Side-chain replacements in a nanobody against a DUF1330 protein

The target is a DUF1330 domain-containing protein from Pseudomonadota.

Target sequence: MPAYMIVEVETTDEALMAEYRKHTPGLVAKFGGKFIVRGGKTRTLEGGWTPPRVVVLEFPSYEAAEKFYESPEYKPVLEMRLKAGKSKAILVDGHSG

Starting nanobody, numbered sequentially rather than by an antibody scheme: QVQLVETGGGLVQAGGSLRLSCAASGNISNILYDGWYRQAPGKQRELVAAIFSSGFIAYADSVQGRFTISRDNAKNAVYLQMNSLTPEDTAVYFCNAAERGSSSSGLGTSYWGQGTQVTVSS

Every structure and outcome here is a prediction drawn from a computed model of the interface, not a measurement.

1. Q: What happens when the binder's CDR3 loop takes A98L and S110V? A: The pair is predicted to be helpful, and this mutant becomes the parent. Neither old residue touches the target steadily, nor does Leu98, while Val110 brushes target Lys30 and Glu73. Binder Tyr33 gains packing against target Glu73, and binder Phe52 against His23; binder Leu107 trades target Leu27 and Glu73 for Gly26. The larger nonpolar side chains may help indirectly, but neither can be credited alone.

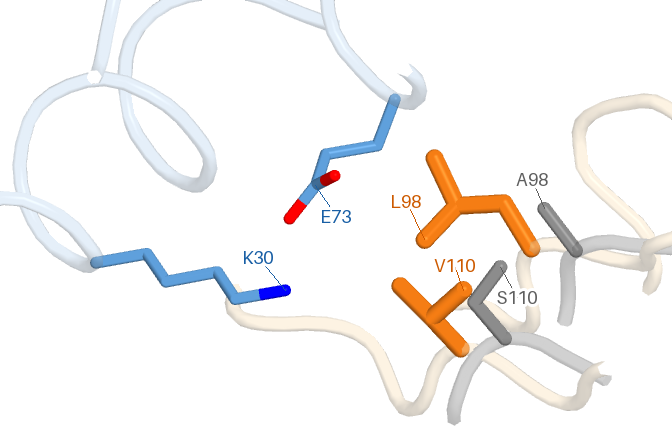
A98L and S110V with target Lys30 and Glu73, showing old side chains in gray, new ones in orange and target residues in blue. In every panel, a dashed line is a polar contact in that particular model; only those that persist from model to model count as bonds in the text.

2. Q: How do F52H and S54N in CDR2 fare? A: They are predicted to be very harmful, so the parent stays. Binder Phe52 lies against target His23, Pro76, Val77 and Met80, and binder Ser54 against Glu19; the mutant cannot be placed reliably. Polar histidine may suit that largely nonpolar patch poorly, though the asparagine could share the blame.

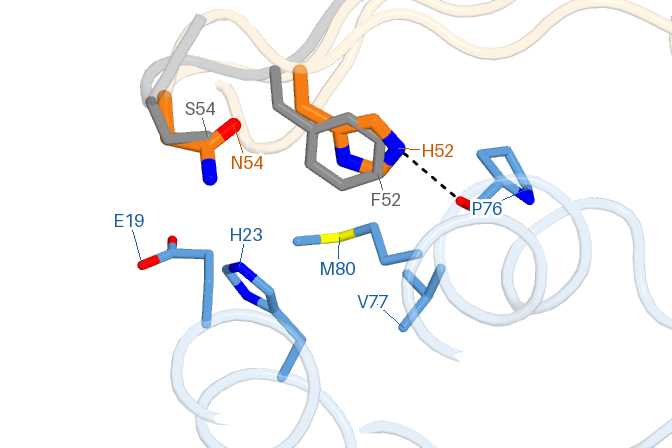
F52H and S54N with target Glu19, His23, Pro76, Val77 and Met80.

3. Q: What about A50L, also in CDR2? A: This replacement is predicted to be strongly harmful and is dropped. Alanine's methyl group rests on target Pro76, whereas leucine leaves the binding arrangement uncertain. There is probably too little room for three more carbons.

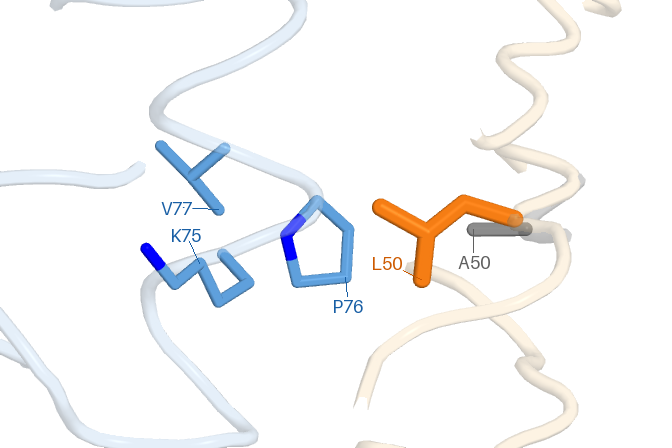
A50L laid onto the parent's pose, with target Lys75, Pro76 and Val77.

4. Q: F56Y adds a hydroxyl to a CDR2 ring; what follows? A: It is predicted to be harmful, and the parent stands. Binder Phe56 meets target Leu16, Glu79, Met80 and Lys83, and tyrosine keeps all but Glu79. Binder Ala58 also loses target Glu79, and binder Leu107 loses Gly26. The hydroxyl may sit awkwardly among the nonpolar parts of these target side chains.

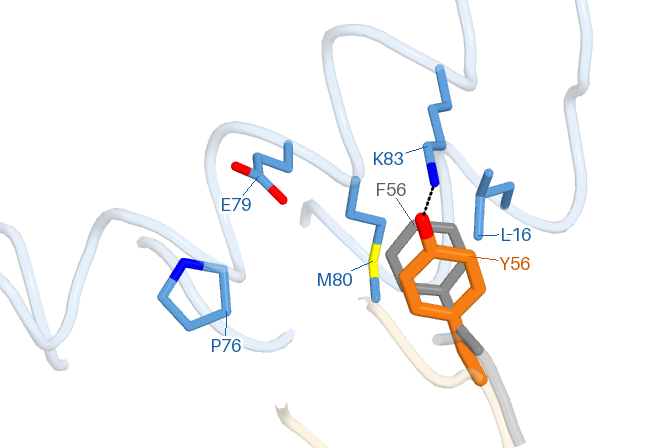
F56Y with target Leu16, Pro76, Glu79, Met80 and Lys83.

5. Q: What does Y33H do in CDR1? A: The mutant is set aside, as the change is predicted to be harmful. Binder Tyr33 hydrogen-bonds to the backbone of target Glu73 and presses against Glu73, Pro76 and Val77. Histidine retains the bond but packs only against Pro76, and binder Leu107 leaves target Ala29. This suggests that the broad ring matters beyond its hydrogen bond.

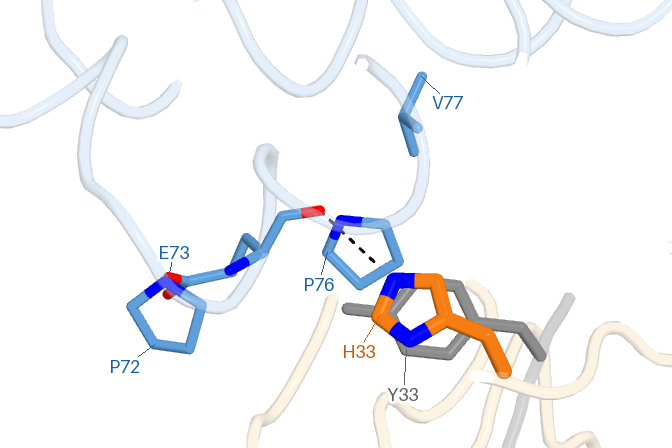
Y33H with target Pro72, Glu73, Pro76 and Val77.

6. Q: And Y33V together with A50G? A: The combination is predicted to be very harmful and is not kept. In the parent, both residues touch target Pro76; the mutant has no dependable placement. Valine lacks tyrosine's ring and hydroxyl, and glycine lacks alanine's methyl, so either loss could be responsible.

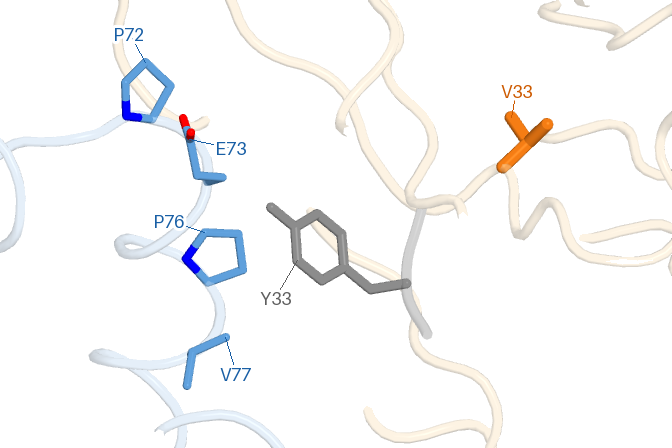
Y33V laid onto the parent's pose, with target Pro72, Glu73, Pro76 and Val77.

7. Q: How does Y33R compare with the parent? A: Arginine is predicted to be severely harmful, so tyrosine stays. Tyrosine's hydrogen bond and packing give way to a glancing touch on target His23, and the binder shifts. Binder Tyr37 loses its bond to the target Pro72 backbone, binder Leu47 leaves Lys75, and binder Ala58 moves from Glu79 to Pro76. A flexible, charged chain seems a poor substitute for the ring.

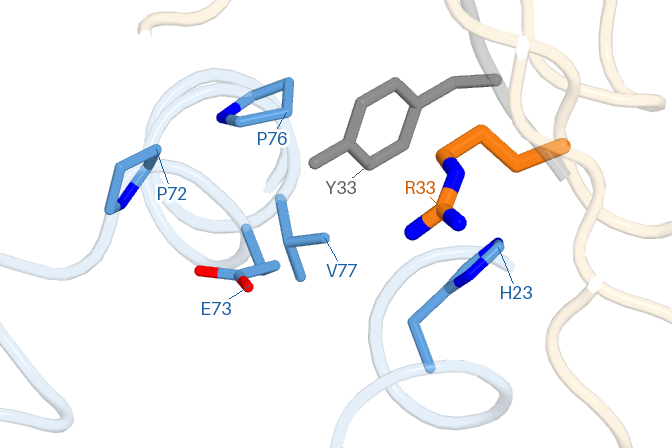
Y33R with target His23, Pro72, Glu73, Pro76 and Val77.

8. Q: What comes of F56K? A: It is predicted to be very harmful, and the parent is unchanged. Phenylalanine sits against target Leu16, Glu79, Met80 and Lys83, but lysine yields no trustworthy complex. Although it might pair with target Glu79, losing the ring and bringing positive charge near target Lys83 plausibly cost more.

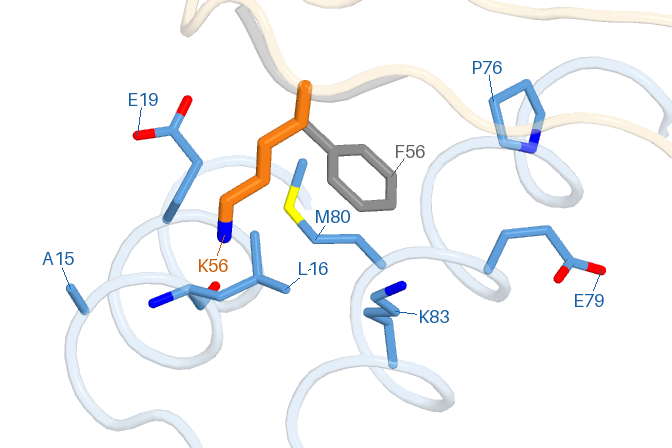
F56K laid onto the parent's pose, with target residues including Leu16, Glu79, Met80 and Lys83.

9. Q: What if the replacement is F56W? A: This one is predicted to be harmless, about level with the parent, which is retained. Tryptophan touches the same four target residues as phenylalanine, so a larger aromatic appears to fit. Binder Ala58 and Leu107 lose the same contacts as with F56Y, suggesting that those losses alone do not explain tyrosine's result.

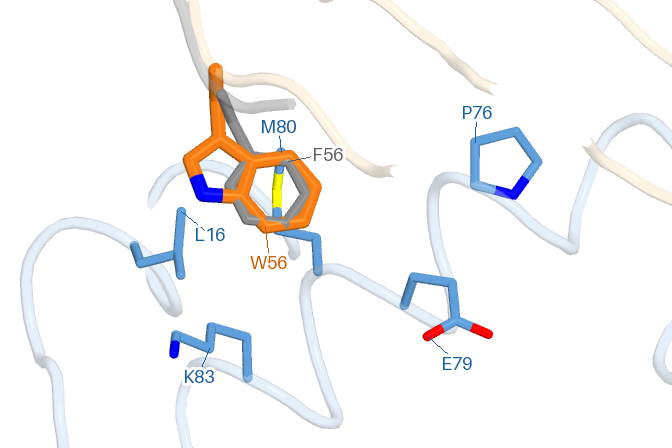
F56W with target Leu16, Pro76, Glu79, Met80 and Lys83.

10. Q: How does L32V in CDR1 turn out? A: Valine is predicted to be helpful, and the mutant becomes the parent. Both side chains rest against target His23, while binder Leu107 loses target Gly26. The contacts do not explain the gain.

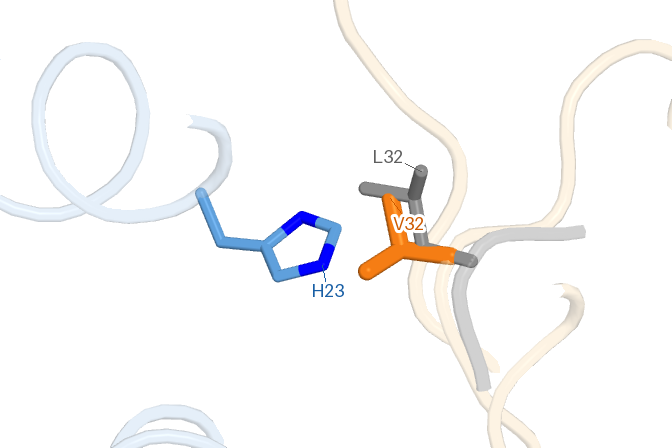
L32V with target His23.

11. Q: What is the effect of Y33E? A: Glutamate is predicted to be very harmful and is discarded. Where tyrosine lies across target Glu73, Pro76 and Val77, the mutant finds no convincing fit. The ring is gone, and a negative charge near target Glu73 may add repulsion.

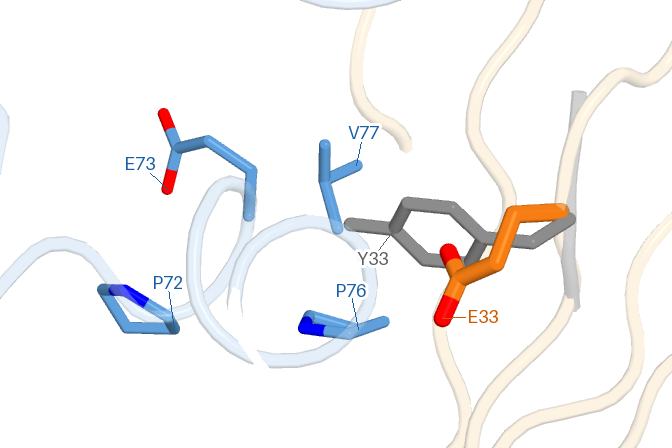
Y33E laid onto the parent's pose, with target Pro72, Glu73, Pro76 and Val77.

12. Q: What do L98V and L107N do in CDR3? A: Together they are predicted to be harmful, so both leucines stay. Binder Leu98 grazes target Leu27, whereas valine holds no lasting contact. Binder Leu107 leans on target Ala29 and Lys30, whereas asparagine only skims Gly26. Binder Tyr33 also loses target Val77. Reduced nonpolar packing is a likely cause, though the two effects cannot be separated.

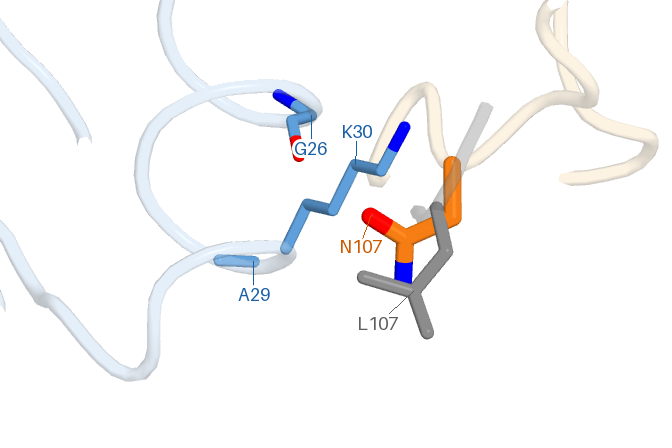
L107N with target Gly26, Ala29 and Lys30.

13. Q: Where does F56L leave the design? A: The replacement is predicted to be strongly harmful and is not adopted. The ring's seat on target Leu16, Glu79, Met80 and Lys83 gives way to an uncertain pose. Since leucine is also hydrophobic, the site apparently needs the size or flat face of an aromatic.

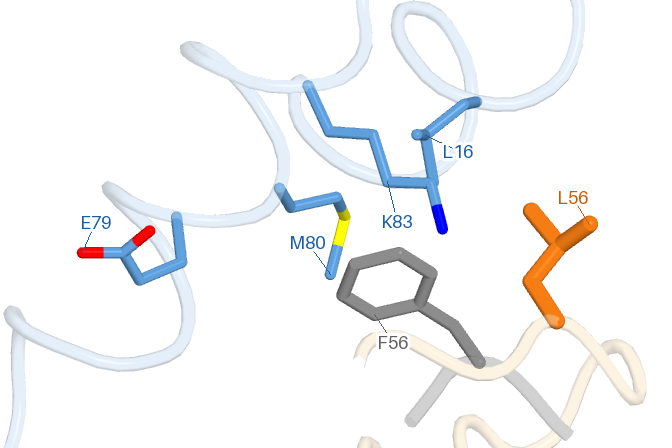
F56L with target Leu16, Glu79, Met80 and Lys83.

14. Q: Suppose Y33R comes with L107K; what then? A: The pair is predicted to be very harmful, and the parent holds. Binder Arg33 lacks tyrosine's hydrogen bond and only grazes target Glu73 and Pro76. Binder Lys107 brushes target Gly26 and Ala29, in place of leucine's packing on Ala29 and Lys30. Binder Trp112 loses target Pro72, while binder Ala58 gains Pro76. Y33R alone already does badly, so the part played by L107K is unclear.

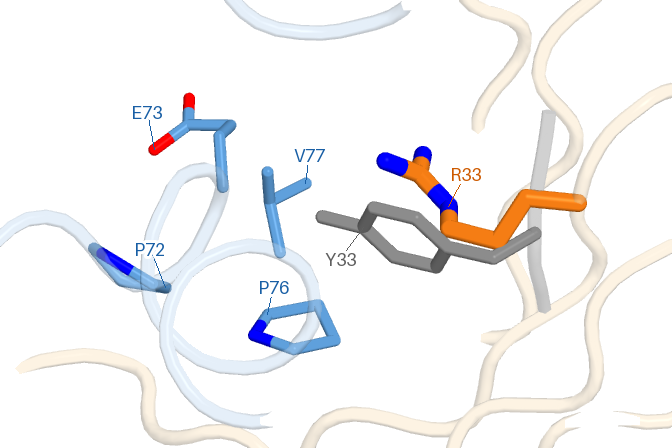
Y33R with target Pro72, Glu73, Pro76 and Val77.

15. Q: How about Y33K? A: Lysine is predicted to be severely harmful and is left behind. Of tyrosine's contacts, only a faint one with target Pro76 survives. Binder Trp112 again loses target Pro72, binder Ala58 gains Pro76, and binder Leu107 slides from Ala29 to Gly26. Even beside acidic target Glu73, positive charge seems unable to make up for the ring and its hydrogen bond.

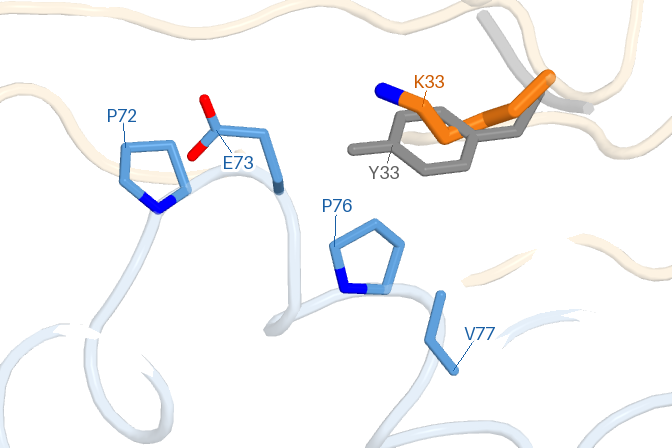
Y33K with target Pro72, Glu73, Pro76 and Val77.

16. Q: What does F52V bring? A: It is predicted to be very harmful, so phenylalanine remains. The ring spans target His23, Pro76, Val77 and Met80, but valine reaches only Met80. A small hydrophobic side chain probably cannot bridge these two helical stretches of the target.

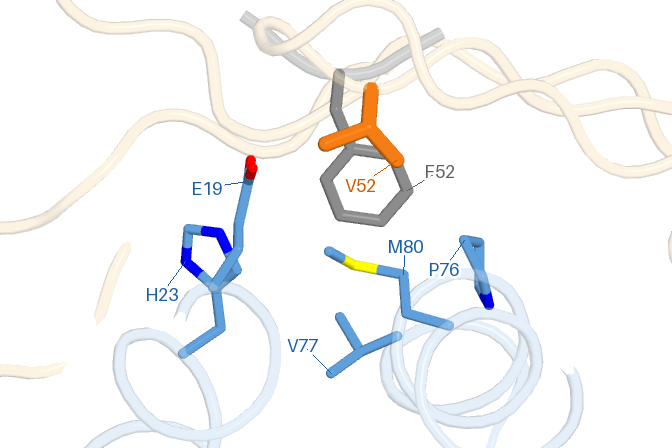
F52V with target Glu19, His23, Pro76, Val77 and Met80.

17. Q: How does F56K fare now that the parent carries L32V? A: Once more it is predicted to be very harmful and is dropped. No reliable arrangement replaces the ring's packing against target Leu16, Glu79, Met80 and Lys83. The apparent need for an aromatic here persists despite the change in CDR1.

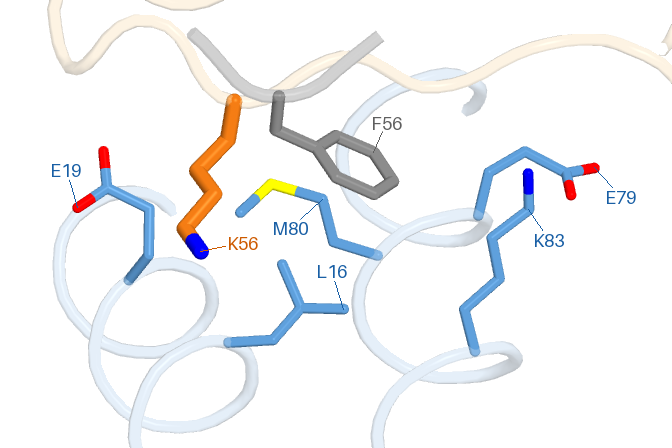
F56K with target Leu16, Glu19, Glu79, Met80 and Lys83.

18. Q: What happens with G108V in CDR3? A: This replacement is predicted to be helpful and is carried forward. Glycine makes no stable contact, whereas valine settles against target Gly26, Leu27 and Lys30. Its branched side chain likely covers nonpolar surface on this helix, where target Gly26 leaves room for a close approach.

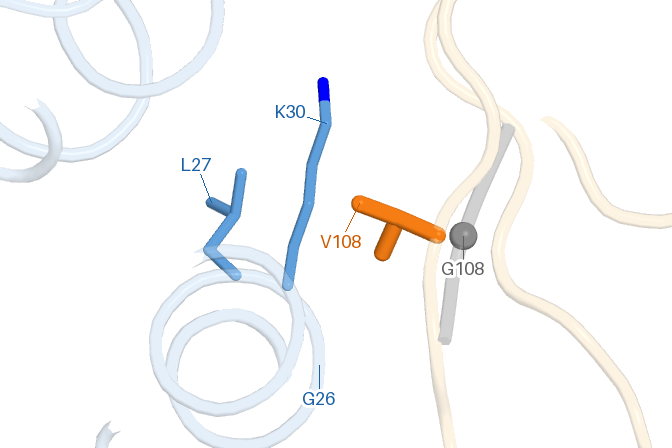
G108V with target Gly26, Leu27 and Lys30.

The best design overall carries L32V, A98L, G108V and S110V. Its modelled interface is confident, and it is predicted to be far better than the start.

Final sequence: QVQLVETGGGLVQAGGSLRLSCAASGNISNIVYDGWYRQAPGKQRELVAAIFSSGFIAYADSVQGRFTISRDNAKNAVYLQMNSLTPEDTAVYFCNALERGSSSSGLVTVYWGQGTQVTVSS

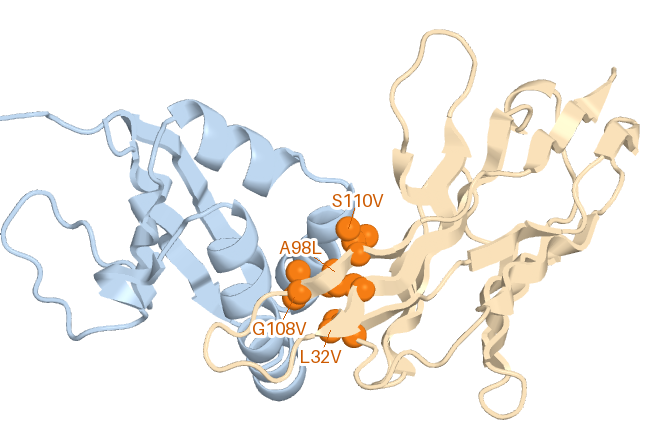
The whole final complex, with the target in pale blue, the binder in pale orange and the side chains that differ from the start as orange spheres.

For this target, the predictions favor a binder that lays three aromatic rings against its helices. Binder Tyr33 combines a hydrogen bond to the target Glu73 backbone with packing on Glu73, Pro76 and Val77. Binder Phe52 bridges target His23, Pro76, Val77 and Met80. Binder Phe56 covers target Leu16, Met80 and Lys83, and tryptophan serves about as well there. Small binder Ala50 fits against target Pro76. The framework residues Tyr37, Leu47 and Trp112 add contacts along target Pro72, Lys75 and Pro76, though no replacement tests them.

Around this core, the predictions favor valine at binder position 32, against target His23, and nonpolar side chains in CDR3. Binder Val108 has the clearest support there, while the evidence for Leu98, Leu107 and Val110 comes from paired replacements. The predictions argue against charge or a smaller ring at binder position 33, leucine's bulk at 50, a smaller side chain at 52, and an added hydroxyl or a nonaromatic side chain at 56.